# Editing a nanobody against a DUF4440 protein

The target is a DUF4440 domain-containing protein from Xanthomonadales, possibly just one domain of it.

Target sequence: MTTRAEILELERAFWQAMVDQQPTKAAALLPEKASMVSMYGVHHFSPAEYVAMAEQGTARVTGFSFSDEEVFFPIDDVAILTYKVRQNFEVDGKPQEMICFDSTTWAKRDGKWLAAAHTETPAQQGKPA

The site spans strands bearing M36, H43, F45, A59 to V61, F89, V91, K94 and Q96 to M98, loops bearing Y40, T58 and D92, and helical M53.

Starting nanobody: EVQLVESGGGLVQPGGSLRLSCAASGSDFVAFYQAWYRQAPGKGRELVAGIDPWGFIEYADSVKGRFTISRDNAKNTLYLQMNSLRPEDTAVYYCAFYVRDLDTGIETEYWGQGTLVTVSS

Predicted complex (target, then binder):
Amino acid sequence: MTTRAEILELERAFWQAMVDQQPTKAAALLPEKASMVSMYGVHHFSPAEYVAMAEQGTARVTGFSFSDEEVFFPIDDVAILTYKVRQNFEVDGKPQEMICFDSTTWAKRDGKWLAAAHTETPAQQGKPA
Amino acid sequence: EVQLVESGGGLVQPGGSLRLSCAASGSDFVAFYQAWYRQAPGKGRELVAGIDPWGFIEYADSVKGRFTISRDNAKNTLYLQMNSLRPEDTAVYYCAFYVRDLDTGIETEYWGQGTLVTVSS
Repeated sequence: MTTRAEILELERAFWQAMVDQQPTKAAALLPEKASMVSMYGVHHFSPAEYVAMAEQGTARVTGFSFSDEEVFFPIDDVAILTYKVRQNFEVDGKPQEMICFDSTTWAKRDGKWLAAAHTETPAQQGKPA
Repeated sequence: EVQLVESGGGLVQPGGSLRLSCAASGSDFVAFYQAWYRQAPGKGRELVAGIDPWGFIEYADSVKGRFTISRDNAKNTLYLQMNSLRPEDTAVYYCAFYVRDLDTGIETEYWGQGTLVTVSS
């Protein structure tokens, strides 16, 4: 069994839970304190706070596709995943698409991998491909 | 064009509560950030609370635990519940939406006219 494949499966499960509008399923992969860093700022939350935030959101993910995935383990119980994502989402029911560069730090505690930190940076618009 | 209209300001005693509302109307848009700012006399405008499309919420340190931002997704209305008000909360409160115009694709921000909150005995 490859630990790389396990980390990728967990990341996809989090994104699929967002697509499926099952925030409690996504939150089950979070530790008691998790973080998100994006162009919207730095946020810390518990699993319960994550679920409550989903009620306030006007956006939902409708599809995703990962590429350029890399996983490394700086120590045995910490995995860092980096990837490019093409995400499809809706804001107030209106479809949007964005290419982003993401990372997730997965940490293993008591035999369970948890998503401790996530970063997301939109790809720069107007740059030649 | 989008218009933002605030309501709910007024005079209140220290320790009191107010609920501000911001109703959006006008052309089709997508809101990528919705926030309350305030400006006290002689001071710069400061963020009070903001919420992004994913539901992540930011508060100024001075209001954490006392103020709650929320929105009604169906009504395009942003709220600020202000509890345990203090004299230093006295300011004009503005709502602001950062939006993408769906006809042009242009991203810009819109501001309301402001609503005065006075906290005084």

Numbering is sequential along each chain, not an antibody scheme. Edits always refer to the binder, and the current lead is the best design so far. Every structure and outcome here is computed, with nothing measured in a lab.

## 1. D28E, W54Y, R100K

Q: W54 in CDR2 rests against target A59, R60, V61 and F89. D28 has no steady partner, and R100 grazes target Q96. With D28E, W54Y and R100K, should we expect improvement?

A: No, expect a decline. The model finds no convincing pose. A smaller ring may cover W54's patch poorly, but the edits cannot be separated.

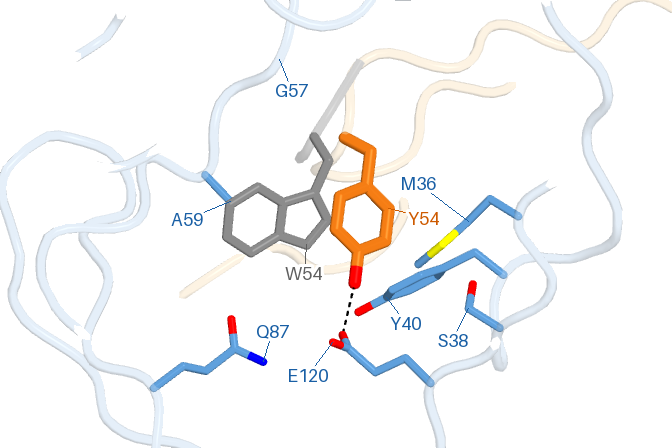
W54Y near target Y40, A59 and Q87, with the old side chain gray, the new one orange and target residues blue. Dashes in these pictures mark polar contacts in a single prediction; the text counts only contacts that most of the models share.

## 2. E109L

Q: E109 in CDR3 has no lasting target contact. In which direction does E109L push predicted binding?

A: Upward, and this becomes the current lead. Leucine makes no steady contact either, so the contacts do not explain the gain.

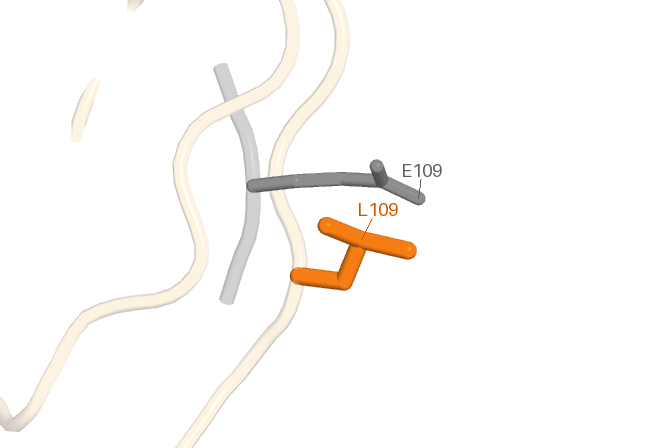
E109L, with no target residue close enough to draw.

## 3. F29E, F32Y, E58L

Q: In CDR1, F32 sits against target F89 and Q96, while F29's side chain skims K94. E58 in CDR2 brushes target Y40 and H43. Do F29E, F32Y and E58L send binding up, down or nowhere?

A: Far down, the model predicts, with no reliable pose. Added polarity in CDR1 may be costly, though no edit is isolated.

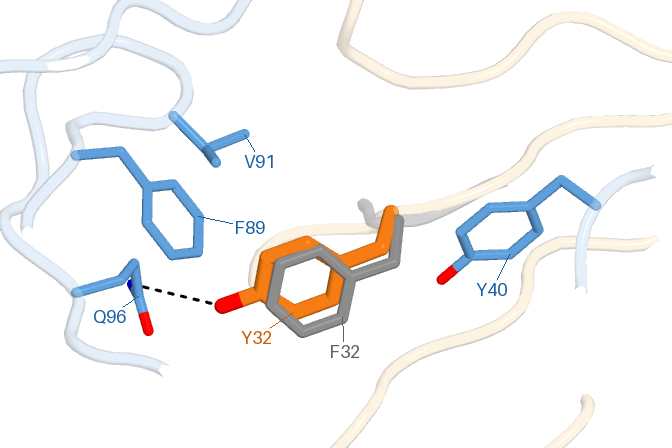
F32Y beside target Y40, F89, V91 and Q96.

## 4. E58T

Q: E58 only brushes target Y40 and H43. How does E58T alone compare with the current lead?

A: It probably matches it, and is not kept. Threonine hydrogen-bonds to target H43, apparently without much net benefit.

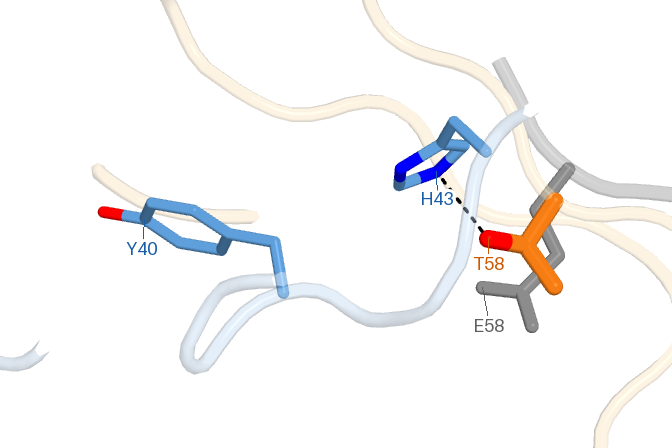
E58T beside target Y40 and H43.

## 5. Y33E

Q: Y33 in CDR1 leans on target Y40. Before ordering Y33E, should we expect better or worse binding?

A: Worse; predicted binding drops. Glutamate hardly reaches Y40, and binder F32 and N73 lose target F89 and D92, respectively. A charged group is probably a poor substitute for a ring here.

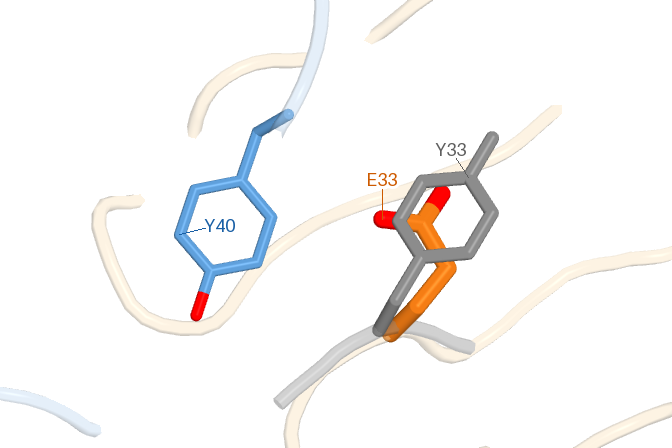
Y33E beside target Y40.

## 6. P53M, I106V, T108Y

Q: P53 in CDR2 touches target V91 and forms backbone hydrogen bonds with target T58 and A59. I106 and T108 in CDR3 have no steady partners. Are P53M, I106V and T108Y bad news?

A: No, good news: predicted binding rises sharply, and all three enter the current lead. Methionine keeps the backbone bonds and nestles against target A59 and F89. Binder F32 gains target V91, and R100 bonds to target E97's backbone, though L102 leaves K94. Positions 106 and 108 still make no steady contact, so methionine filling hydrophobic space is a plausible but unisolated cause.

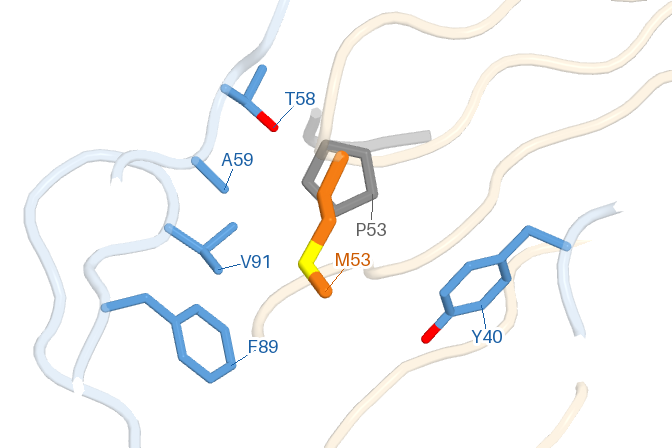
P53M among target Y40, T58, A59, F89 and V91.

## 7. M53L, R100Y, L102I

Q: Binder M53 contacts target T58, A59 and F89. In CDR3, R100 hydrogen-bonds to target Q96 and E97's backbone, while L102 grazes K94 and Q96. Should we expect M53L, R100Y and L102I to help?

A: No, expect a steep decline. L53 preserves methionine's contacts and I102 meets target K94, but Y100 loses arginine's hydrogen bonds, making it the likeliest cause.

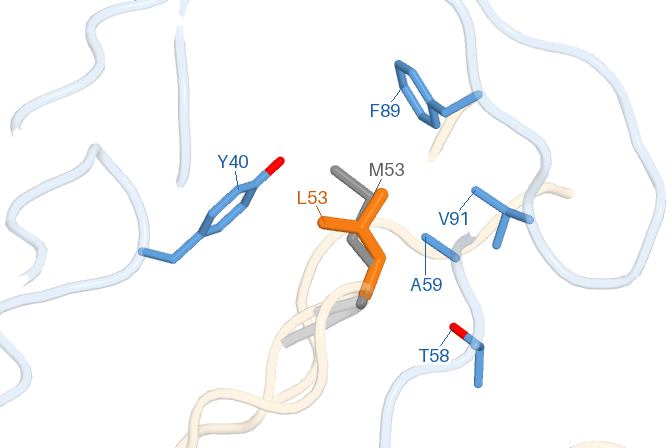
M53L among target Y40, T58, A59, F89 and V91.

## 8. R100L

Q: R100 bonds to target Q96 and E97. Which way does R100L alone push predicted binding?

A: Steeply downward. Leucine scarcely reaches Q96, and binder F32 loses target F89, V91 and M98. A new salt bridge from binder D28 to target K94 does not compensate. Arginine's long reach and hydrogen-bond donors probably anchor this edge.

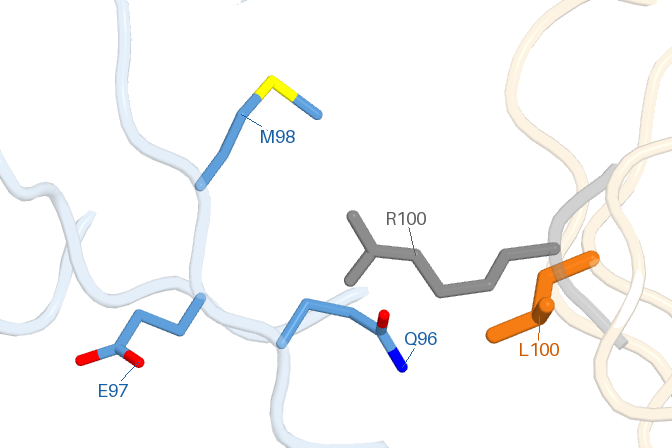
R100L beside target Q96, E97 and M98.

## 9. M53S

Q: Binder M53 lies against target A59 and F89 and pairs with the T58 and A59 backbone. Up, down or flat for M53S?

A: Predicted far down. Serine keeps the backbone pairing and touches target V91, but gives up the packing on A59 and F89. Binder R100 also loses target E97. Backbone bonds seem insufficient without a substantial nonpolar side chain.

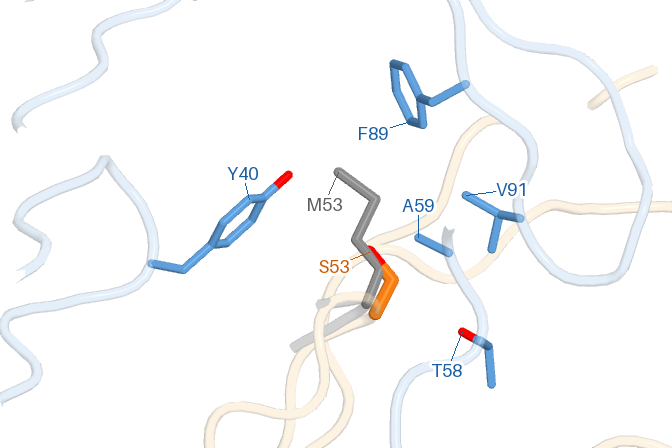
M53S among target Y40, T58, A59, F89 and V91.

## 10. V30L

Q: V30 in CDR1 fits against target V91, K94 and Q96. How does V30L compare with the current lead?

A: It probably underperforms by a wide margin. Leucine keeps those partners, but binder F32 loses target F89, V91 and M98. The extra length may shift the loop and unseat that ring.

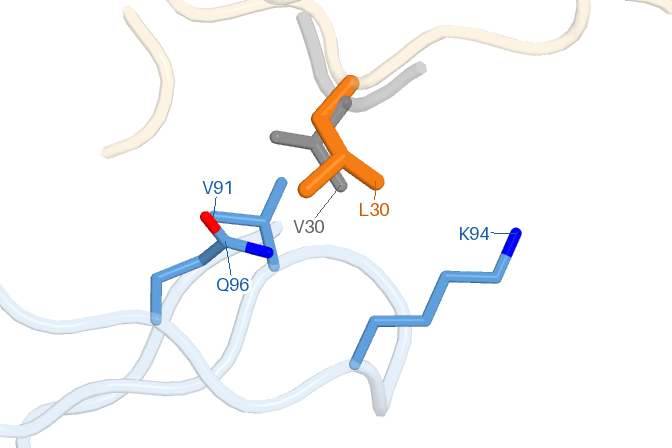
V30L beside target V91, K94 and Q96.

## 11. A31K, E58T

Q: A31 in CDR1 skims target V91, and E58 brushes target Y40 and H43. Would a variant with A31K and E58T bind better or worse?

A: Better, by prediction, and both join the current lead. K31 forms a salt bridge and a backbone hydrogen bond with target D92, while binder T58 bonds to target H43. Since E58T was neutral on an earlier lead, the charge pairing is the likelier contributor.

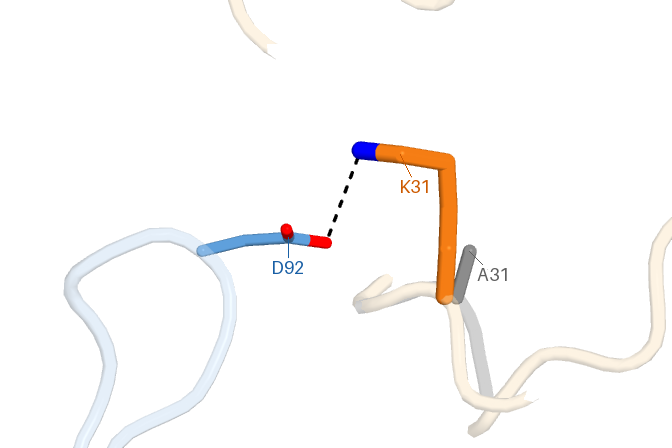
A31K beside target D92.

## 12. Y33F

Q: Y33 rests on target Y40. Is Y33F bad news?

A: No, the prediction is neutral, and tyrosine stays. Phenylalanine holds the same contact, suggesting that the ring matters more than its hydroxyl.

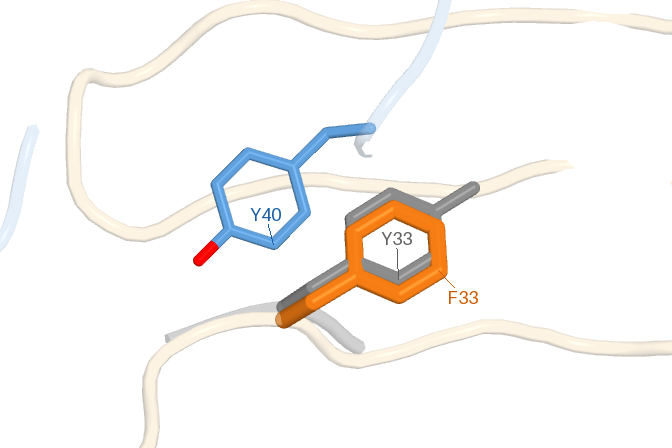
Y33F beside target Y40.

## 13. Y33D, R100Y

Q: Y33 meets target Y40, and R100 bonds to target Q96 and E97. Should we expect improvement from Y33D with R100Y?

A: No, expect a large decline, with no trustworthy pose. Both echo earlier losses, from an acid at 33 and from removing arginine, so either could be responsible.

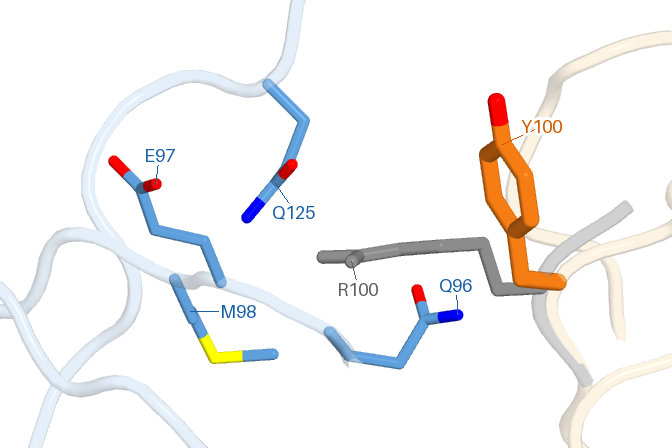
R100Y, laid onto the earlier design's pose, near target Q96, E97, M98 and Q125.

## 14. K31A, Y33L, F56D

Q: K31 pairs with target D92, Y33 touches target Y40, and F56 in CDR2 covers target M36, H43, F45 and M53. Where do K31A, Y33L and F56D push predicted binding?

A: Sharply downward. L33 still meets Y40, but the salt bridge disappears and D56 loses M36 and F45. Placing a charge on that greasy patch probably adds to the cost.

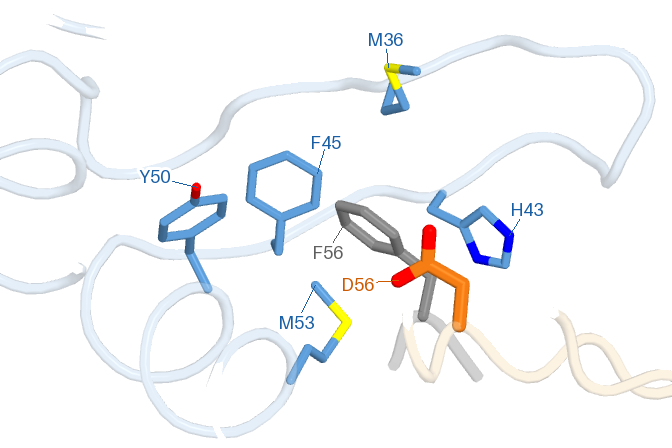
F56D among target M36, H43, F45, Y50 and M53.

## 15. V30T, M53Y, G55D

Q: V30 contacts target V91, D92, K94 and Q96. Binder M53 holds target T58, A59, F89 and V91, while G55 grazes target M53, Q56 and G57. Up, down or flat for V30T, M53Y and G55D?

A: Far down, in the model. T30 bonds to target Q96 and D55 to target T58's backbone, but Y53 loses the backbone pairing. Binder framework residues R71 and N73 lose contacts too. Added bulk may displace CDR2, though the blame cannot be divided.

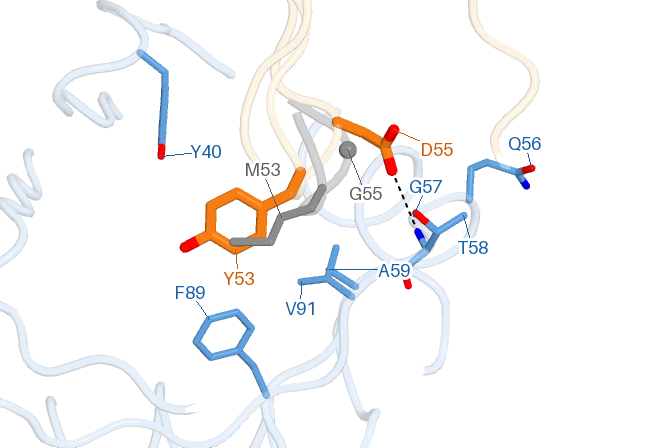
M53Y and G55D near target Y40, Q56, G57, T58, A59 and F89.

## 16. T58N, R100Y, L109D

Q: Binder T58 bonds to target H43, R100 bonds to target Q96 and E97, and L109 has no steady partner. How do T58N, R100Y and L109D fare against the current lead?

A: They probably underperform it badly. N58 and Y100 touch H43 and Q96, respectively, without hydrogen bonding. D109 gains a salt bridge to target K127, apparently too little to offset those losses.

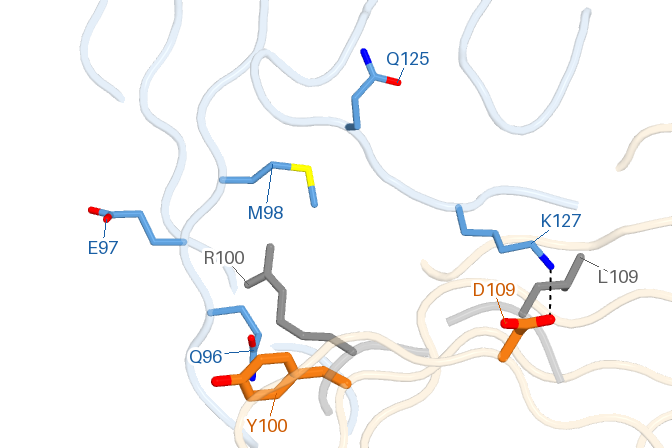
R100Y and L109D near target Q96, E97, M98 and K127.

## 17. Y33L, M53N, F56L

Q: Y33 meets target Y40, binder M53 packs against target A59, F89 and V91, and F56 covers target M36, H43, F45 and M53. Would Y33L, M53N and F56L bind better or worse?

A: Much worse, by prediction. L33 keeps Y40, but N53 loses F89 and V91, and L56 loses M36 and F45. Thinner hydrophobic packing is the likely reason.

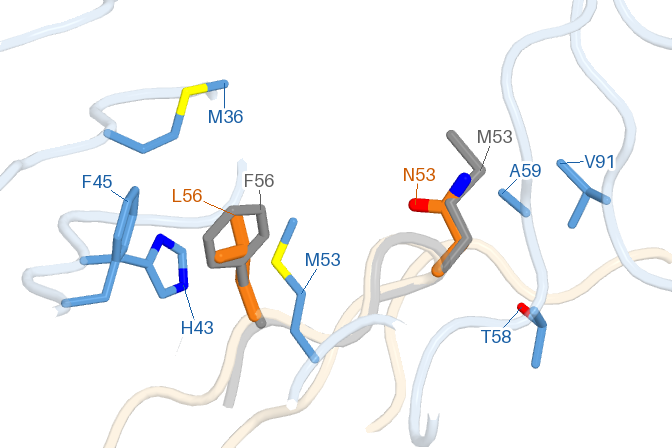
M53N and F56L near target M36, H43, F45, M53, A59 and V91.

## 18. K31H, F32L, M53A

Q: K31 pairs with target D92, F32 touches target Y40, F89 and M98, and binder M53 meets target A59, F89 and V91. Are K31H, F32L and M53A bad news?

A: Yes, predicted binding suffers greatly, and no dependable pose emerges. Weakening the charge while shrinking both side chains around F89 may remove too much support.

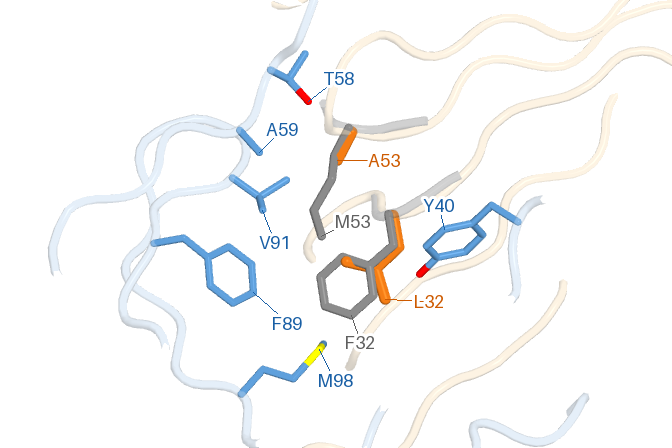
M53A and F32L among target Y40, A59, F89, V91 and M98.

## What this target wants

Design 11 is the best overall, carrying A31K, P53M, E58T, I106V, T108Y and E109L. It is predicted to bind far better than the start, with a confidently modelled interface.

Final sequence: EVQLVESGGGLVQPGGSLRLSCAASGSDFVKFYQAWYRQAPGKGRELVAGIDMWGFITYADSVKGRFTISRDNAKNTLYLQMNSLRPEDTAVYYCAFYVRDLDTGVEYLYWGQGTLVTVSS

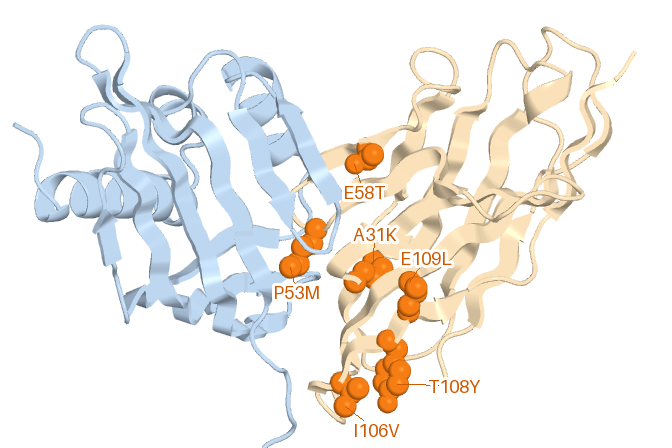
The final complex, with the target pale blue, the binder pale orange and side chains that differ from the start as orange spheres.

The predictions favor a hydrophobic center. Binder M53 packs against target A59, F89 and V91 while pairing with the target backbone. Aromatic F32, W54 and F56 cover nearby surface, although they were only edited alongside other positions. Target Y40 suits tyrosine or phenylalanine at binder 33, and compact valine fits at 30.

At the edges, the predictions favor arginine at 100 for target Q96 and E97, and probably lysine at 31 for target D92. Position 58 accepts glutamate or threonine, and leucine beats glutamate at 109 for reasons the contacts leave open.

They argue against replacing R100, lengthening V30, putting an acid at 33 or making 53 small and polar. An extra hydrogen bond or salt bridge does not rescue designs that give up central packing or the arginine anchor.